Client: The binder covers a surface made mostly of loops and strands, with both charged and aromatic side chains, on a head-tail adaptor protein from Achromobacter.

The target sequence, possibly one domain of the protein, is: MLAYRLRHRVAIEELSTVRGSDGRVETWQALALDSDTVFDSVPAEVLTGPGREVIASGAPQESGVARVAIRWFPISDERLGRCRIVWNGRAYRIESVETDRTARQEWRFRAVADKGRGV

The starting design, a 64-residue minibinder, is: GLSPEQVEEIFREFPFESEIHQRVQKRILELYREGNISEIEKKKKLFAEDPKMGEMFKAIDALQ

Modelled complex:
Amino acid sequence: MLAYRLRHRVAIEELSTVRGSDGRVETWQALALDSDTVFDSVPAEVLTGPGREVIASGAPQESGVARVAIRWFPISDERLGRCRIVWNGRAYRIESVETDRTARQEWRFRAVADKGRGV
Amino acid sequence: GLSPEQVEEIFREFPFESEIHQRVQKRILELYREGNISEIEKKKKLFAEDPKMGEMFKAIDALQ
Repeated sequence: MLAYRLRHRVAIEELSTVRGSDGRVETWQALALDSDTVFDSVPAEVLTGPGREVIASGAPQESGVARVAIRWFPISDERLGRCRIVWNGRAYRIESVETDRTARQEWRFRAVADKGRGV
Repeated sequence: GLSPEQVEEIFREFPFESEIHQRVQKRILELYREGNISEIEKKKKLFAEDPKMGEMFKAIDALQ
């Protein structure tokens, strides 16, 4: 159990269909298993890129890769794979989802930031 | 039936480190206080594969 490594907070978001005036609109919403089980701010470990490359150089983070870990909860890896992670105001697309098959302690993600800001 | 005090005593034996699980556990206690059996069964199904939640529910069921 690595609770002391979960020092960041992330949102896990899922595309959700909401009621519009005459139709349904898809929007990103916090993942919710029900009204009481909502993942809008979840303790997480977040490990980015090769060390201090971005910080030391001051270079823009245009292709950020993050490895994210959160506490395990009951959900399929397929459903999680359709989610995105929001950290520090930035959305990360999930590329892979893994869990420790023996202990079910953590969900681990490899996620990639949106490649450029939309200007 | 099962009293909310009995449920609360069991919950003290199942502390969760996860904030999500802590919130759910508190909500489950409220549902027992309300006698909302339908919602309790939904929580049991939702967390059926969660080992610690499963053991918690087993302990409650043993009181019945």

Consultant: All structures and binding changes here are computed rather than measured, and reflect how a model judges each variant's interface.

Client: What does R23Q + L46K do to the starting binder?

Consultant: It is predicted to weaken binding sharply. Originally, R23 in helix 2 hydrogen-bonds to the backbone of target V38, and L46 in helix 3 rests against target L33. The variant has no reliable placement. A charge beside that leucine may be unwelcome, but either mutation could be responsible.

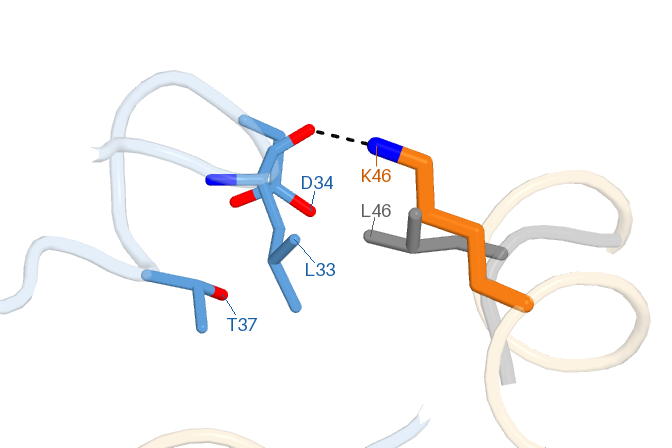
L46K near target L33, D34 and T37, with the old side chain gray, the new one orange and target residues blue. Throughout, dashed lines are the polar contacts of just the one model drawn; the text counts only contacts that most of the models share.

Client: And E19S + K43N?

Consultant: Predicted binding is much weaker, and the binder's position becomes uncertain. In the starting design, E19 forms a salt bridge with target R9, and K43 with target D34 and D36. Short, neutral replacements cannot supply those charge pairs, a likely reason for the loss.

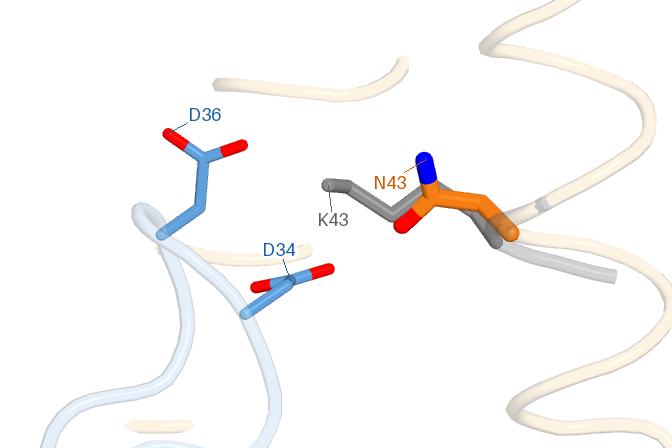
K43N with target D34 and D36, the variant laid onto the earlier design's pose.

Client: How about E17Y + R27K + D50L?

Consultant: This is predicted to weaken binding. It alters E17's salt bridge to target R71, R27's to target D36, and D50's contact with target W72. Lysine keeps arginine's charge but lacks its broad hydrogen-bonding tip. With no dependable model of the complex, the costs cannot be separated.

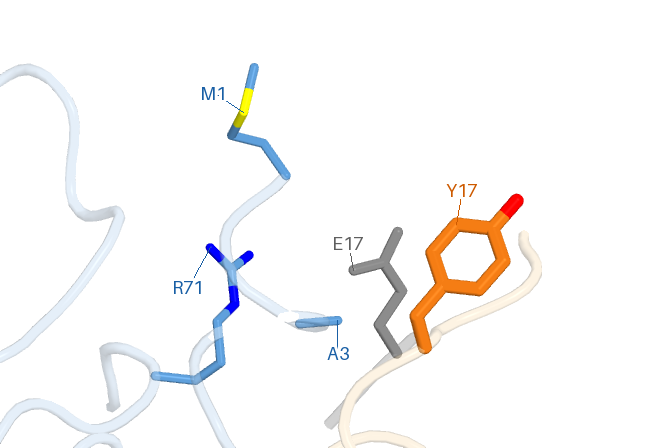
E17Y with target M1, A3 and R71.

Client: What happens with R23Y + D50E?

Consultant: Binding is expected to weaken. Tyrosine may not reproduce R23's bond to the target V38 backbone, and glutamate lengthens the side chain lying against target W72. Both explanations are tentative, since the variant's docking is unresolved.

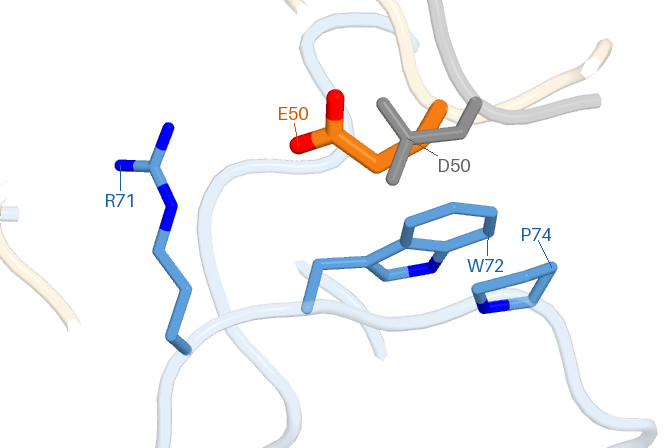
D50E with target R71, W72 and P74.

Client: What about E17D + L31F?

Consultant: It is predicted to strengthen binding and becomes the current lead. D17 keeps the salt bridge to target R71 with a shorter side chain. L31 has no lasting target contact, whereas F31 grazes target D36. A less flexible acid or added bulk at the rim might help, though neither is isolated.

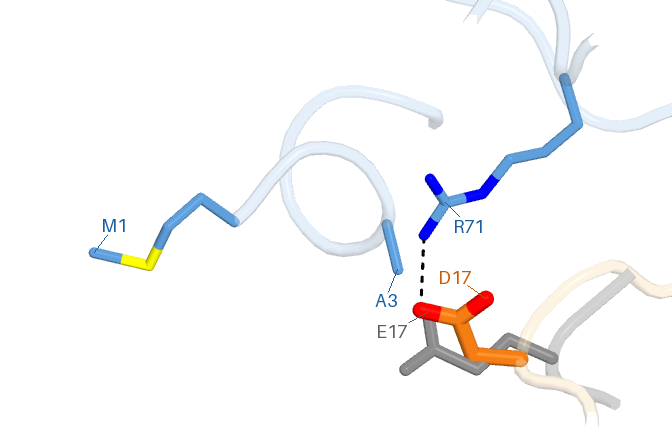
E17D with target M1, A3 and R71.

Client: On that lead, what does I20A + P51V do?

Consultant: Modelled binding weakens greatly, leaving no trustworthy arrangement. In the current lead, I20 nestles against target F39 and V42, while P51 brushes target R104. Alanine probably leaves that hydrophobic patch underfilled, and losing proline may also disturb the start of helix 4.

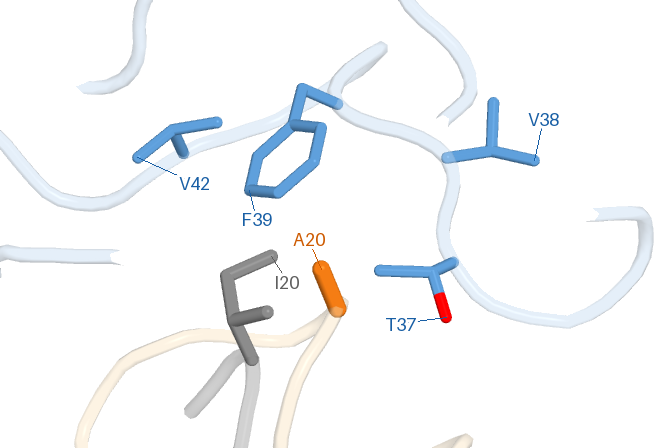
I20A with target T37, V38, F39 and V42.

Client: And S18N + H21Q + E49A?

Consultant: Together they are predicted to strengthen binding, so all three join the current lead. Their partners stay the same: N18 lies against target R71, Q21 against target F73, and A49 hydrogen-bonds to target R104 through its backbone, which needs no glutamate. Elsewhere, binder I20 gains contact with target F73, and P51 settles against target R104. That suggests a closer overall fit.

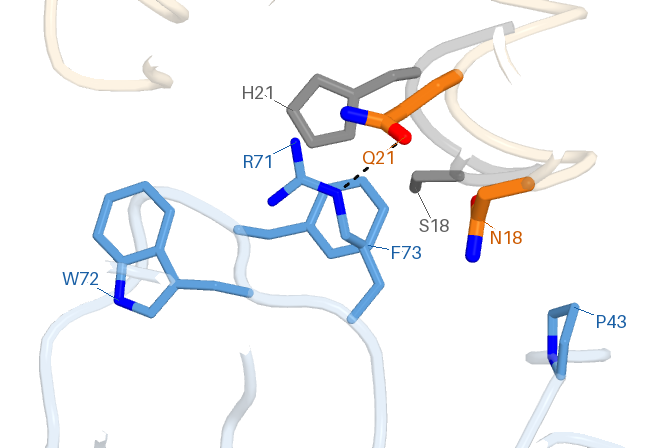
H21Q and S18N with target P43, R71, W72 and F73.

Client: How does N18A + P51S fare?

Consultant: The prediction is far weaker binding. N18 meets target R71 and P51 meets target R104 in the current lead, but the variant cannot be placed with confidence. Both variants that replace P51 fare badly, hinting that its rigid ring matters, although each carries another mutation.

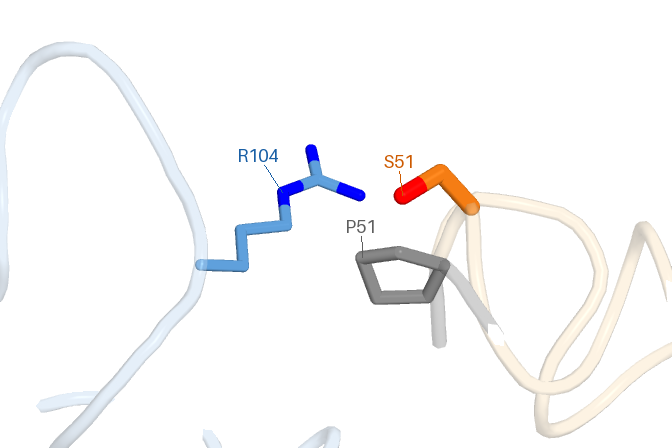
P51S with target R104, the variant laid onto the earlier design's pose.

Client: What about S38E + M53F in the binder?

Consultant: This pair is predicted to strengthen binding and is carried forward. Neither position, in helices 3 and 4 respectively, touches the target consistently before or after, so the contacts do not explain the gain.

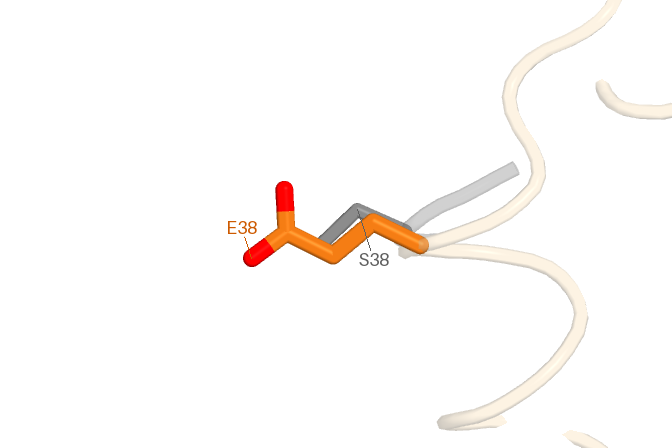
S38E on the binder, with no target residue close enough to be drawn.

Client: What does D17A + K43R do?

Consultant: It weakens predicted binding. D17 sits against target A3 in the current lead, and alanine gives that up. R43 keeps the salt bridges to target D34 and D36 and adds a hydrogen bond to target S35. Binder R23 and V24 gain contacts with target D36, while L46 loses target D34. The additions apparently fail to offset the losses, and either mutation could be the cause.

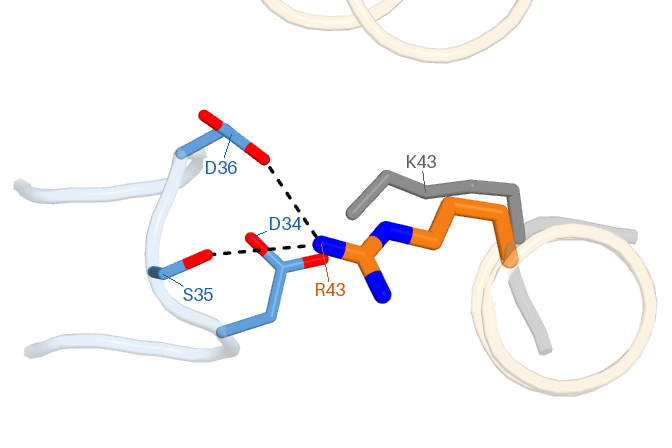
K43R with target D34, S35 and D36.

Client: And D17E + I20T?

Consultant: Binding is predicted to weaken substantially. E17 still reaches target A3. I20 contacts target T37, F39, V42 and F73, but T20 keeps only F39 while adding a hydrogen bond to the target V38 backbone. Binder Q21 also loses target F73 and L46 loses target D34, though P51 gains target W72. A small polar residue seems a poor substitute on this largely hydrophobic patch.

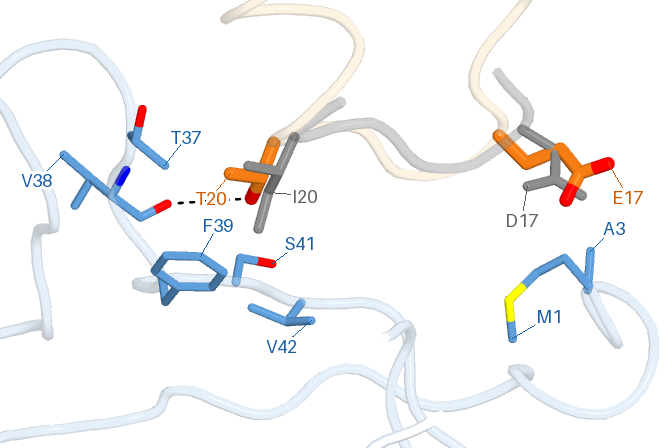
I20T and D17E with target M1, A3, T37, V38, F39, S41 and V42.

Client: How about N18H + E19L?

Consultant: Weaker binding is predicted. Leucine gives up E19's salt bridge to target R9 and only skims target P43. Position 18 shifts from target F73 to target R71, which binder F16 now meets too. Meanwhile I20 and Q21 lose target F73, and D17 loses target A3. Both the missing charge pair and the retreat from that aromatic ring plausibly contribute.

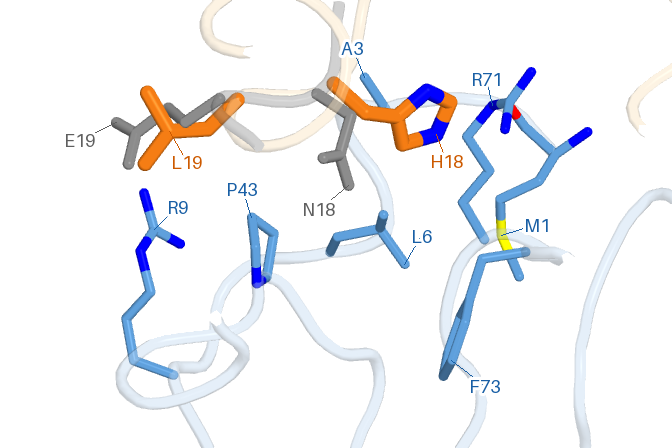
N18H and E19L with target M1, A3, L6, R9, P43, R71 and F73.

Client: What happens with F31I + L46Y?

Consultant: Computed binding weakens steeply, with no clear bound position. In the current lead, F31 only grazes target D36, whereas L46 fits against target L33 and D34. Tyrosine may be too bulky or polar there. Alongside the L46K variant, this suggests a preference for a moderate hydrophobic side chain, though neither mutation appears alone.

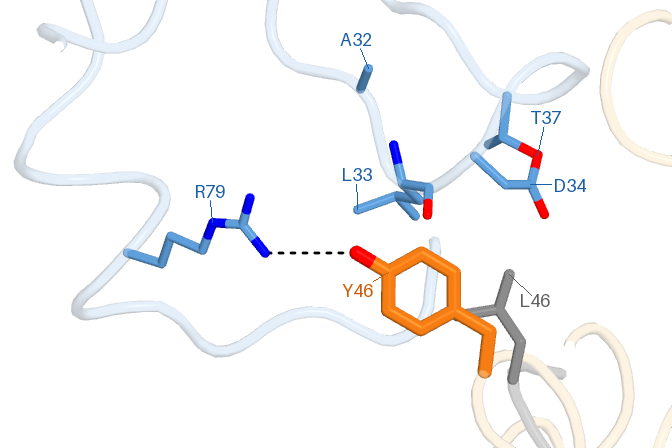
L46Y with target A32, L33, D34, T37 and R79.

Client: And I20Y + Q21Y?

Consultant: It is predicted to weaken binding severely. Y20 keeps target F39 and V42 and adds target V38 and P43, including a hydrogen bond to the V38 backbone, but loses target T37 and F73. Y21 keeps target R71 without F73. Binder N18 and P51 gain contacts, while V24, L46 and D50 lose target T37, D34 and W72, respectively. The larger rings probably push the binder out of its earlier fit.

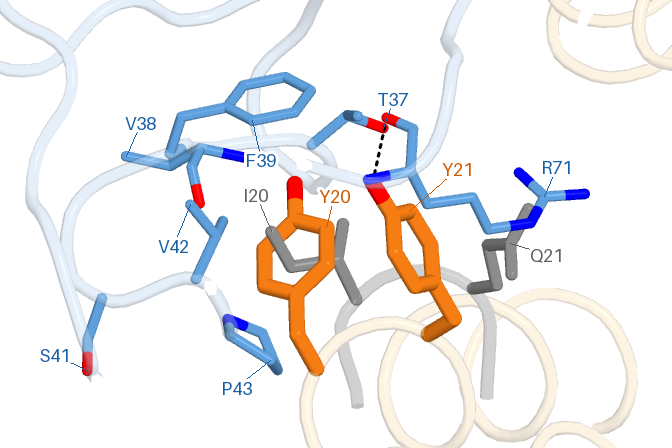
I20Y and Q21Y with target T37, V38, F39, S41, V42, P43 and R71.

Client: What about D17M + Q21D + A49Y?

Consultant: Predicted binding weakens. M17 makes only glancing contact with target A3, and D21 forms a salt bridge with target R71 but leaves target F73. Y49 trades the backbone bond to target R104 for a hydrogen bond to target R71 and contact with target W72 and P74. Binder N18 and R23 gain partners, but L46, F47 and D50 lose target D34, P74 and W72, respectively. The tyrosine may simply displace its neighbours.

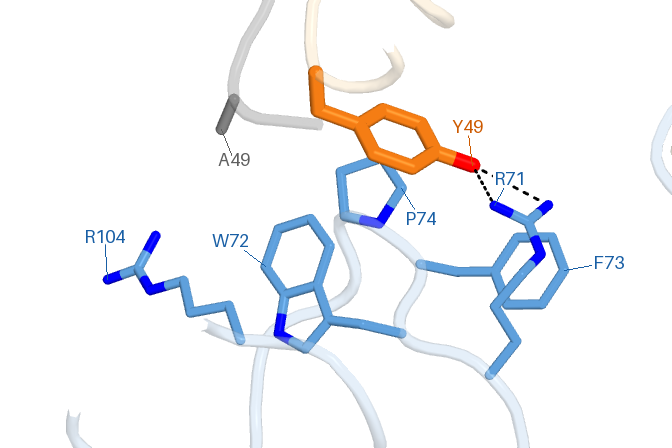
A49Y with target R71, W72, F73, P74 and R104.

Client: How does D17E + A49E compare?

Consultant: Predicted binding is essentially unchanged, and the current lead stays. E17 retains target A3, and E49 retains the backbone bond to target R104. Since D17E appears tolerated here, I20T is the likelier cause of the loss with D17E + I20T.

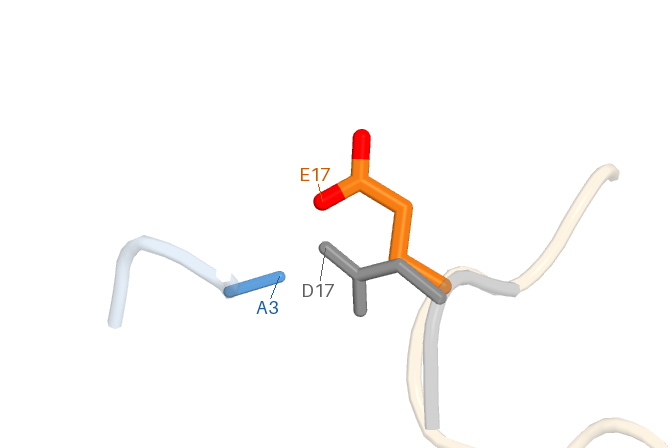
D17E with target A3.

Client: Which design comes out best overall?

Consultant: The one carrying E17D + S18N + H21Q + L31F + S38E + E49A + M53F. Its interface is modelled with confidence, and it is predicted to bind far more strongly than the starting design.

Its sequence is: GLSPEQVEEIFREFPFDNEIQQRVQKRILEFYREGNIEEIEKKKKLFAADPKFGEMFKAIDALQ

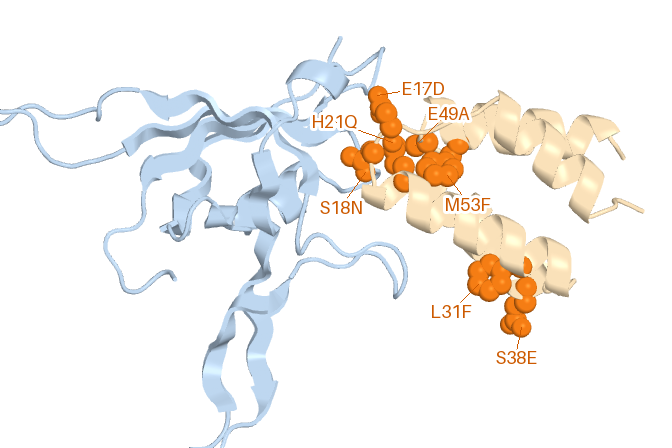
The whole final complex, with the target pale blue, the binder pale orange and side chains that differ from the start as orange spheres.

Client: So what does this target want from a binder?

Consultant: The predictions favor a hydrophobic centre flanked by complementary charges, although mutations always come in groups, so individual roles are inferred. At the centre, branched, nonpolar I20 covers target T37, F39, V42 and F73, with the neutral amides N18 and Q21 also against F73. Binder V24, L46 and F47 add hydrophobic contact with target T37, L33 and P74. Acidic E19 faces target R9, while basic R27 and K43 meet the target loop bearing D34 and D36. Binder D50 and P51 lie against target W72 and R104. Position 17 accepts either acid, and position 49, which bonds through its backbone, accepts alanine or glutamate.

The predictions argue against shrinking I20 or making it polar or aromatic, putting charge or bulk at L46, replacing P51, or removing the charges of E19 and K43. They also disfavor gaining new hydrogen bonds or salt bridges at the expense of existing packing, especially around target F73.